Target, Ankyrin repeat domain-containing protein from Aphanomyces astaci: MKVVMNDRWAMEALHALQHRNPARLKAVFRENPDARINTVVLKRPGGAPFDFAGEGFFDGRAAAWAPTSFDVVKHGDTLVILALRQNDPACASVLVEAGANLQLTNVDYESGISLAWGAYLSLTAAKTKASSALTPHKAAYDALFTHIYPQLQEYHNQIKANVRAELVTLYTTHAPDRLDKIDSQITAFYGNEADLVAKVRAKYSSD
Starting binder, a minibinder: SVEVSEEMKEAVRELVRRIPNYEELVLSVRNVIYAYFPEIEKKFRGDFEDNSDEEYENLLQLARDIIELVRSE

Co-folded model of the target and the binder:
Amino acid sequence: MKVVMNDRWAMEALHALQHRNPARLKAVFRENPDARINTVVLKRPGGAPFDFAGEGFFDGRAAAWAPTSFDVVKHGDTLVILALRQNDPACASVLVEAGANLQLTNVDYESGISLAWGAYLSLTAAKTKASSALTPHKAAYDALFTHIYPQLQEYHNQIKANVRAELVTLYTTHAPDRLDKIDSQITAFYGNEADLVAKVRAKYSSD
Amino acid sequence: SVEVSEEMKEAVRELVRRIPNYEELVLSVRNVIYAYFPEIEKKFRGDFEDNSDEEYENLLQLARDIIELVRSE
């Protein structure tokens, strides 16, 4: 796996992300058409967890990597993951337009599409006050969602398929007469399908 | 009948703008109903095995009616 710390375009892109500067980020990719946009952040062997509040993955570059802009960096983070984790949909859109692969996962199995889906759910759920952090960026999120709507739908379809498979297993074992109710149950829990699985598991956990 | 506040209508307007797929829009507006009427959420998600198909379809029709109300204004 290649380390990006010696590529000037990558240092400039990370600096633009750190400062939430989508115009500069776009210019980096315009000026560097061969840039490998799906390059990931790697932790050094034996080093402390990479944390932009301290010394980290880009040794000796603390000044160029202003330590206060990223709360968390994980091994395997792509640039688009960094943008979305820091609540920066405008920079995320620049990265998507430049060809960022939203399917790539970090060490914790987070991806650009999984983080975007979380934001989409937060902004489409009317009650959630958790979206108060996202609300100032609502227009930029809506622009991002327009770009990636088919990927959001495919990701949600994968969630529903996984939930369906798990419910089939649970009901085949515990309540075969409920197998024909699975699809209506998934629809009833639209946007909250994990809670459905948790409820069904809990019901049969004493069996 | 359910009273739809101006705050709830504005939430639905945002969803109408954001969600191009009508079936997804209906389900998202139904989630707005859950947010503004917790007893409805408790009935359909808390006791989710106790509801008839007719009861659930009536809830979806309420969501569709709210979409139409917002679009007519």
């Amino acid at each position: 796996m290649k380390v990006v710390m010696n590529d000037r375009w990558a240092m400039e892109a990370l600096h633009a992300l750190q400062h939430r500067n989508p115009a500069r980020l776009k210019a980096v990719f315009r000026e560097n058409p061969d840039a490998r946009i799906n390059t990931v952040v790697l932790k050094r062997p034996g080093g402390a967890p990479f944390d932009f509040a301290g010394e980290g993955f880009f040794d000796g570059r603390a000044a160029a990597w202003a330590p206060t802009s990223f709360d968390v960096v994980k091994h395997g983070d792509t640039l688009v993951i960094l943008a979305l984790r820091q609540n920066d949909p405008a920079c995320a859109s620049v990265l998507v337009e430049a060809g960022a692969n939203l399917q790539l996962t970090n060490v914790d199995y987070e991806s650009g599409i999984s983080l975007a889906w979380g934001a989409y759910l937060s902004l489409t759920a009317a009650k959630t006050k958790a979206s108060s952090a996202l609300t100032p960026h609502k227009a930029a999120y809506d622009a991002l969602f327009t770009h990636i709507y088919p990927q959001l739908q495919e990701y949600h379809n994968q969630i529903k398929a996984n939930v369906r498979a798990e419910l089939v297993t649970l009901y085949t074992t515990h309540a075969p007469d409920r197998l024909d109710k699975i699809d209506s149950q998934i629809t009833a829990f639209y946007g909250n399908e994990a809670d459905l699985v948790a409820k069904v598991r809990a019901k049969y956990s004493s069996d | 009948s359910v009273e739809v506040s101006e705050e709830m209508k504005e939430a639905v307007r945002e969803l109408v703008r954001r969600i191009p797929n009508y079936e997804e829009l209906v389900l998202s507006v139904r989630n707005v109903i859950y947010a503004y009427f917790p007893e409805i959420e408790k009935k359909f998600r808390g006791d989710f095995e106790d509801n008839s198909d007719e009861e659930y379809e009536n809830l979806l029709q309420l969501a569709r009616d709210i979409i139409e109300l917002v679009r007519s204004e």

Everything said here about binding comes from computed structure predictions, not from laboratory measurements.

What happens if two binder positions change together, Ile19 in a loop to glutamine (I19Q) and Arg45 on helix 3 to tryptophan (R45W)? Ile19 only grazes the target's Tyr120, Thr124 and Tyr149. Arg45 does more: its side chain hydrogen-bonds to the backbone of Ala188 and Tyr190 and lies against Phe189. The pair is a far poorer predicted binder, so neither edit is kept. Neither new side chain gets a reliable placement, so there are no new contacts to read. Tryptophan cannot reproduce arginine's charge and hydrogen bonding, which may matter, but the edits are not separated.

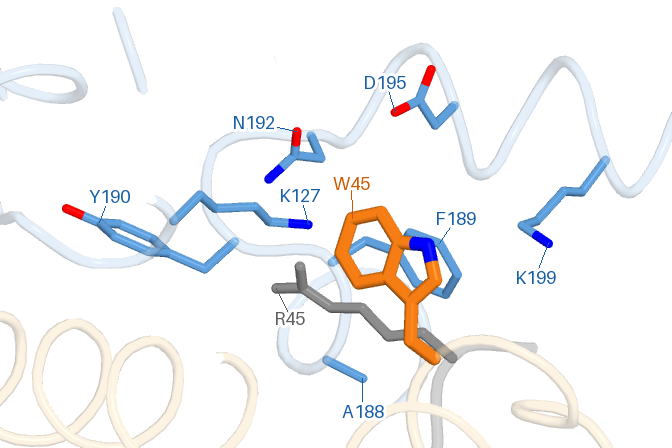
R45W, with the old side chain in gray, the new one in orange and target residues including Ala188, Phe189 and Tyr190 in blue. Throughout, dashed lines are the polar contacts of just the one model drawn; only those that persist from model to model count as bonds in the text.

Leu15, on the binder's helix 1, rests against the target's Thr124. Could a tyrosine there, L15Y, do the job better? Predicted binding is much weaker, and leucine stays. Yet Tyr15 still covers Thr124 and adds a hydrogen bond to its backbone, while the binder's Asp53 gains a salt bridge with Lys181. The one listed loss is Arg18's packing against Tyr120. These contacts don't account for so large a drop.

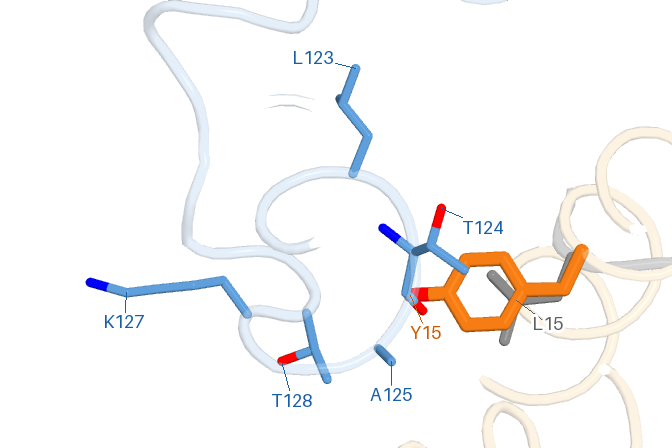
L15Y beside the target's Leu123, Thr124 and Ala125.

Now take Glu14, on helix 1, which forms a salt bridge with the target's Lys138, along with Arg45 and its contacts to Ala188, Phe189 and Tyr190. What should we expect from E14Q and R45Y in one trial? The double edit is expected to hurt, and the working design is still the starting one. Gln14 hardly meets Lys138, and the binder's Arg18 now sits near that lysine, like charge facing like. Tyr45 keeps Phe189, adds Asn192 and Lys199, and hydrogen-bonds to Asp195, but loses the backbone bonds. Either loss could contribute.

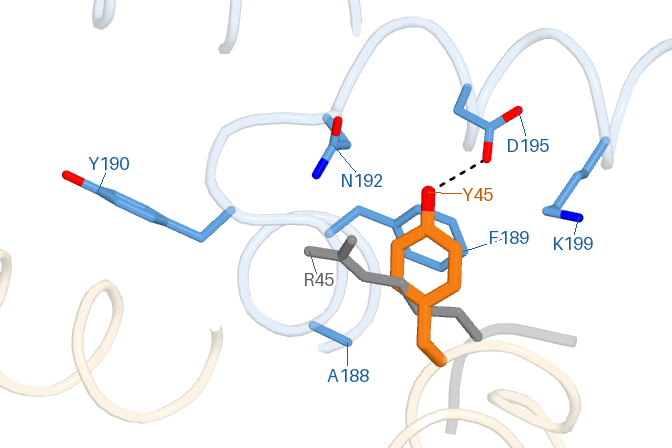
R45Y beside the target's Phe189, Asn192, Asp195 and Lys199.

Suppose Glu14 is edited alone, and its charge reversed: E14K. How will that sit with Lys138? Predicted affinity is lower, and glutamate remains. Lys14 finds no lasting contact on the target, and Arg18 again lies close to Lys138, although Asp53 gains a salt bridge with Lys181. The probable reason is simple: a positive side chain suits a positive lysine badly.

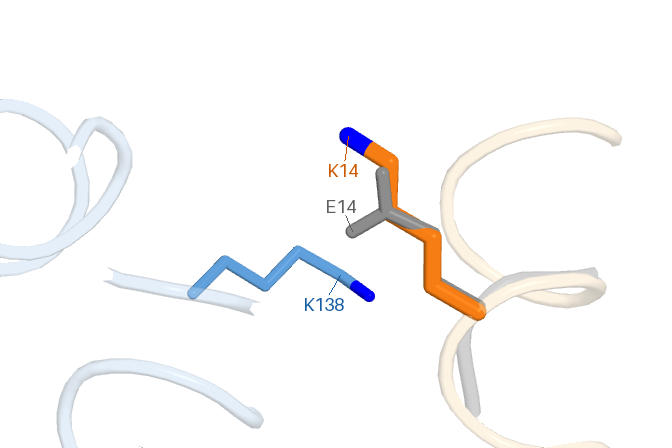
E14K beside the target's Lys138.

Glu24, on helix 2, hydrogen-bonds to the target's Tyr120, Tyr149 and Tyr190 and packs on the last two. Glu10, on helix 1, has no lasting contact. Would you trade them for leucine and aspartate, E24L with E10D? This pair is a better predicted binder, and both edits join the working design. Leu24 gives up the hydrogen bonds and packs on Leu152 and Tyr190; Asp10 still touches nothing steadily. The binder also shifts: Ala11 and Glu14 now meet Thr124, Glu14 loses its salt bridge with Lys138, and Arg18 exchanges a bond to Leu123's backbone for one to Asp142's. An oily side chain plausibly suits this aromatic patch, but the trial cannot say which edit helps.

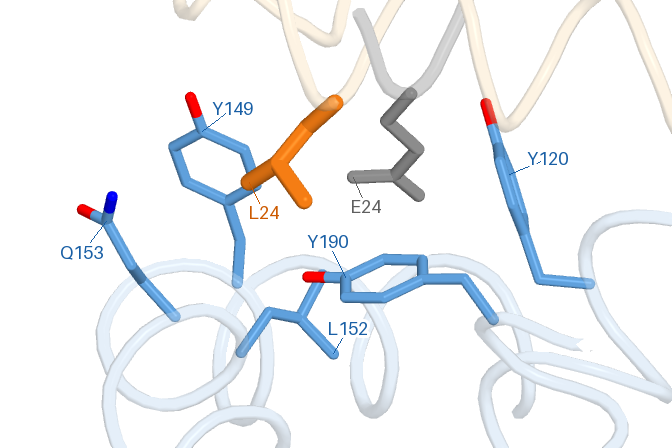
E24L beside the target's Tyr120, Tyr149, Leu152 and Tyr190.

Further along helix 2, Arg30 reaches the backbone of the target's Ala188 and Tyr190 with side-chain hydrogen bonds. What if it becomes the shorter, uncharged glutamine, R30Q? The edit is predicted to improve binding, and it is carried forward. Gln30 hydrogen-bonds to the backbone of Thr187 instead. The pose moves again, restoring Glu14's salt bridge with Lys138 and Arg18's bond to Leu123's backbone, while Ala11 and Glu14 leave Thr124. Perhaps a neutral polar group is enough here, since the partner is backbone rather than an acidic side chain.

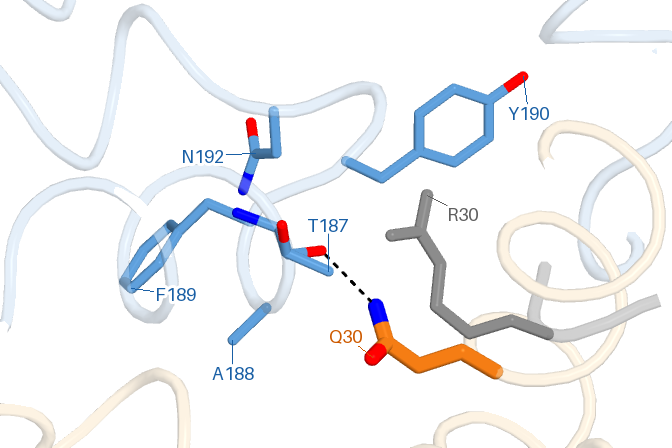
R30Q beside the target's Thr187, Ala188 and Tyr190.

Leu15 packs on Thr124, and Asn21, in a loop, packs on Tyr149. Do L15F and N21A together change the picture? Predicted binding is about the same, so the working design stands. Phe15 covers Thr124 and Ala125, Ala21 still meets Tyr149, and the binder's Glu41 gains a salt bridge with Lys129. The main contacts survive, which fits the level result.

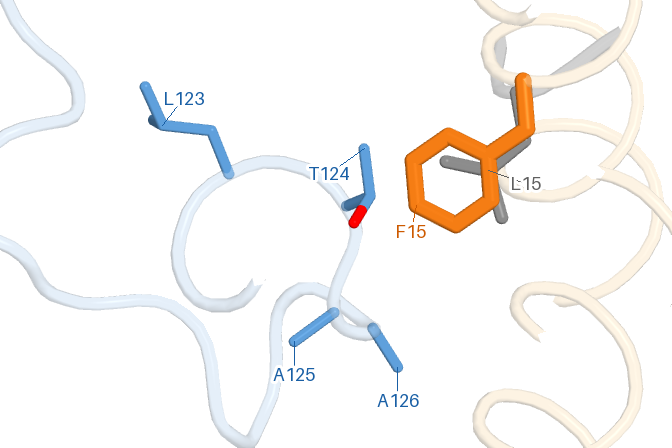
L15F beside the target's Leu123, Thr124 and Ala125.

What of L15Y in this newer background, joined by Y34F? Tyr34, on helix 2, hydrogen-bonds to the backbone of Ala188, a bond phenylalanine cannot make. The outcome is level, and neither edit is adopted. Tyr15 packs on Thr124, while Phe34 only brushes Ala188. Elsewhere, Ser28 gains a bond to Thr124's backbone and Gln30 packs on Ala188. Tyr15 cost far more in the starting design, so its effect seems to depend on its surroundings.

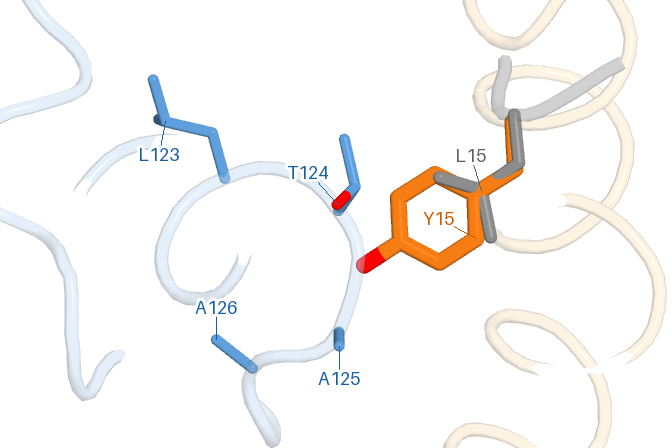
L15Y in the newer background, beside the target's Leu123, Thr124 and Ala125.

Glu49, in a loop, forms a salt bridge with Lys203, hydrogen-bonds to Tyr171, packs on Arg178 and Lys203, and bonds to Arg178 through its own backbone. Glu23, on helix 2, has no steady contact. How much is lost with E49F and E23L? Nothing clear: predicted affinity is essentially unchanged, and the working design is kept. Phe49 loses the salt bridge and the tyrosine bond but keeps the backbone bond and adds Val200 to its packing. Leu23 remains without contact. The new apolar contact may offset the lost charge pairing.

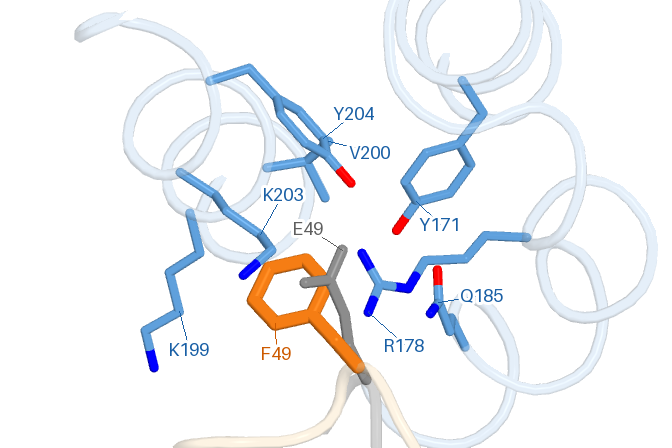
E49F beside the target's Tyr171, Arg178, Val200 and Lys203.

Pro20, in a loop, packs on Tyr149, and Phe44, on helix 3, skims Ala188 and Phe189. Is there room for P20A and F44W? The pair is a poorer predicted binder and is dropped. Ala20 no longer meets the target steadily, and Trp44 touches no more than Phe44 did. Asp53's salt bridge with Lys181 disappears, as does Leu60's packing on Thr187. The smaller alanine may leave Tyr149 less covered, but the blame cannot be divided.

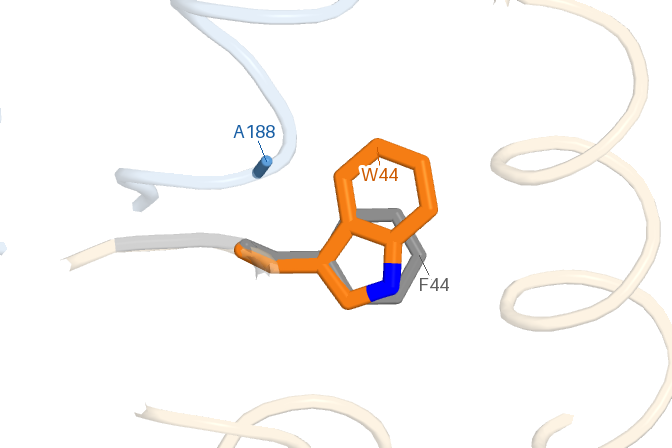
F44W beside the target's Ala188.

Leu24 now packs on Tyr149 and Tyr190, with Asn21 also against Tyr149. Can this patch take a polar L24Q if N21Y adds an aromatic ring? It is predicted to make little difference, and both originals stay. Gln24 packs on Tyr149 and hydrogen-bonds to Tyr190; Tyr21 holds Tyr149, while Pro20 lets go of it. Glutamine has both a polar end and some length to pack, which may be why it is tolerated.

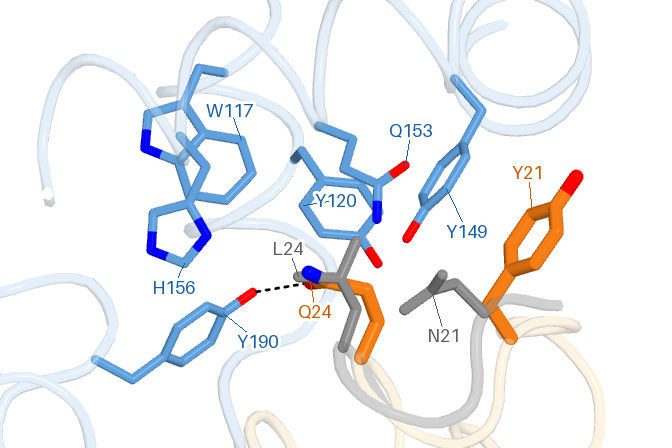
L24Q and N21Y beside the target's Tyr120, Tyr149 and Tyr190.

Asn51, in a loop, comes only marginally close to Lys181. Does N51H matter? Predicted binding barely moves, and asparagine stays. His51 is just as marginal. Arg45's backbone bond to Lys199 and Phe48's packing on Gln185 drop out, without evident cost.

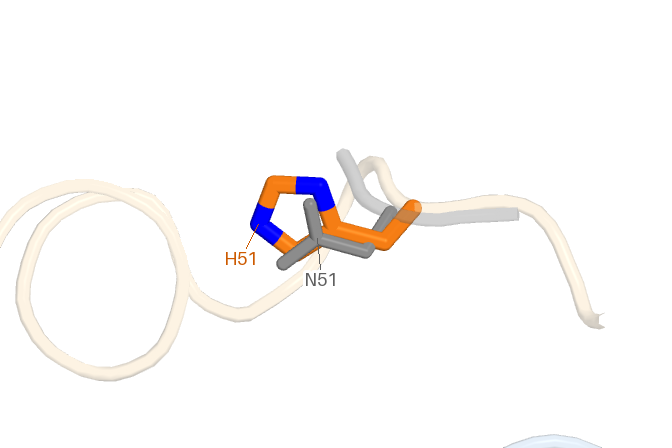
N51H, with no target residue close enough to be drawn.

Glu49 can also be tested alone. Will E49H miss the salt bridge with Lys203 and the bond to Tyr171? The result is on a par with the working design, which is unchanged. His49 keeps its backbone bond to Arg178 and its packing on Lys203, but not the rest. Glutamate's charge therefore seems dispensable in the prediction.

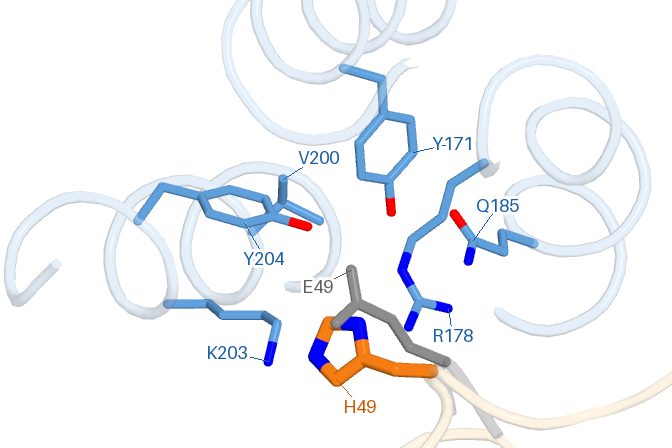
E49H beside the target's Tyr171, Arg178 and Lys203.

Two basic side chains come next: Q30R and R45K. Gln30 bonds to Thr187's backbone; Arg45 bonds to the backbone of Ala188 and Tyr190 and packs on Phe189. Is lysine a fair stand-in for arginine? Together the edits are expected to hurt badly, and both are rejected. Lys45 forms a salt bridge with Asp195 but loses those side-chain bonds and Phe189. Arg30 bonds to Tyr190's backbone and packs on Asn192. The pose shifts, and Glu14 parts from Lys138. Positive charge alone may not replace arginine's broader hydrogen bonding, though two edits are in play.

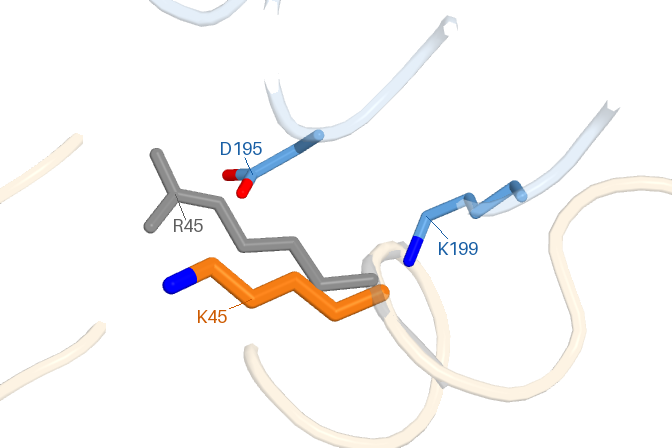
R45K, with the old binder laid onto the new pose, beside the target's Asp195 and Lys199.

Does Tyr34's bond to the backbone of Ala188 earn its place? Y34F, made alone, removes it. Predicted affinity holds steady, and tyrosine is retained. Phe34 merely brushes Ala188, and Arg45's backbone bond to Lys199 is lost too. The hydroxyl seems to add little by this reckoning.

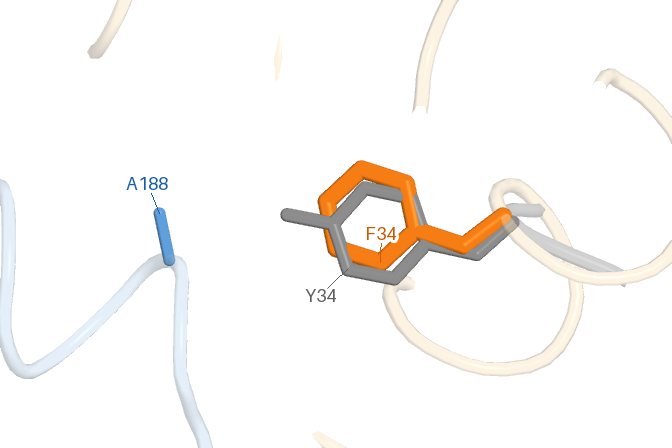
Y34F beside the target's Ala188.

Phe48, in a loop, packs on Gln185, Phe189, Leu196, Lys199 and Val200; Tyr56, on helix 4, packs on Ser184, Gln185 and Ala188. What do F48W and Y56L do to these greasy contacts? The prediction is again a near tie, and neither is taken up. Trp48 swaps Leu196 for Lys203, and Leu56 swaps Gln185 for Thr187. Asp53 trades its salt bridge with Lys181 for a hydrogen bond to Ser184. Large apolar side chains appear interchangeable here.

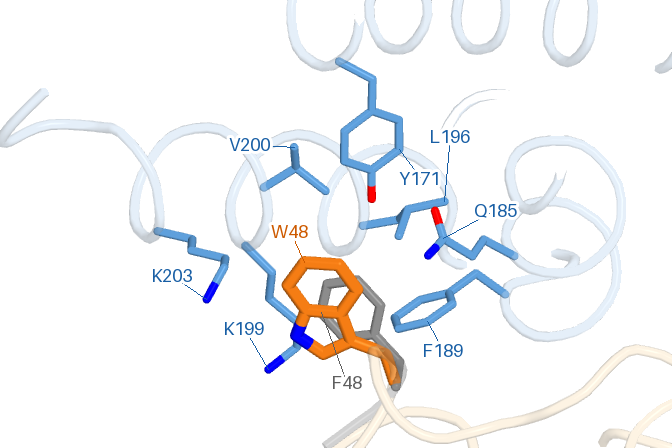
F48W beside the target's Phe189, Leu196, Val200 and Lys203.

The overall best is the working design with E10D, E24L and R30Q, a far better predicted binder than the start.

Final binder: SVEVSEEMKDAVRELVRRIPNYELLVLSVQNVIYAYFPEIEKKFRGDFEDNSDEEYENLLQLARDIIELVRSE

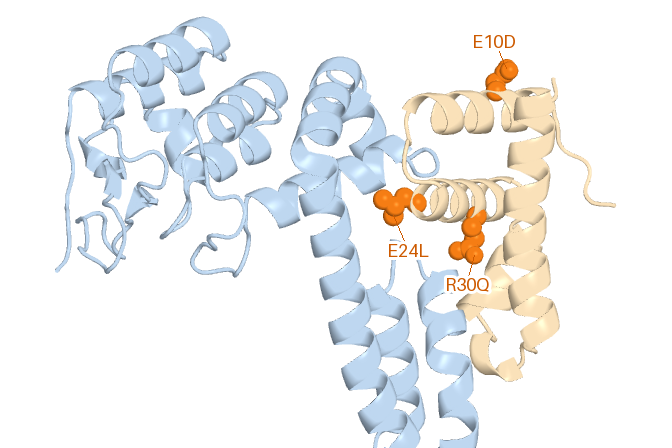
The whole final complex, with the target pale blue, the binder pale orange and the side chains that differ from the start as orange spheres.

What, then, does this target want? The predictions favor an acid at binder position 14, facing Lys138: lysine there is expected to hurt, though the salt bridge itself is absent from one improved design. They favor keeping Arg45, which reaches the backbone of Ala188 and Tyr190 and covers Phe189. Tryptophan, tyrosine and lysine all accompany weaker predictions, but always alongside another edit.

At position 30, beside Thr187, neutral glutamine is preferred to arginine. Position 24, among the target's tyrosines, accepts leucine or glutamine; leucine arrived with a gain shared with E10D. Position 48 wants a broad aromatic side chain over Phe189 and Val200, and position 56 accepts tyrosine or leucine, as far as one joint trial shows. Position 15 wants an apolar or aromatic side chain on Thr124, but tyrosine is risky because its predicted effect changes with the background.

Positions 34, 49 and 51 look forgiving, as does 21 in paired trials. Avoid placing positive charge against Lys138, and be wary of altering Pro20 and Phe44 together.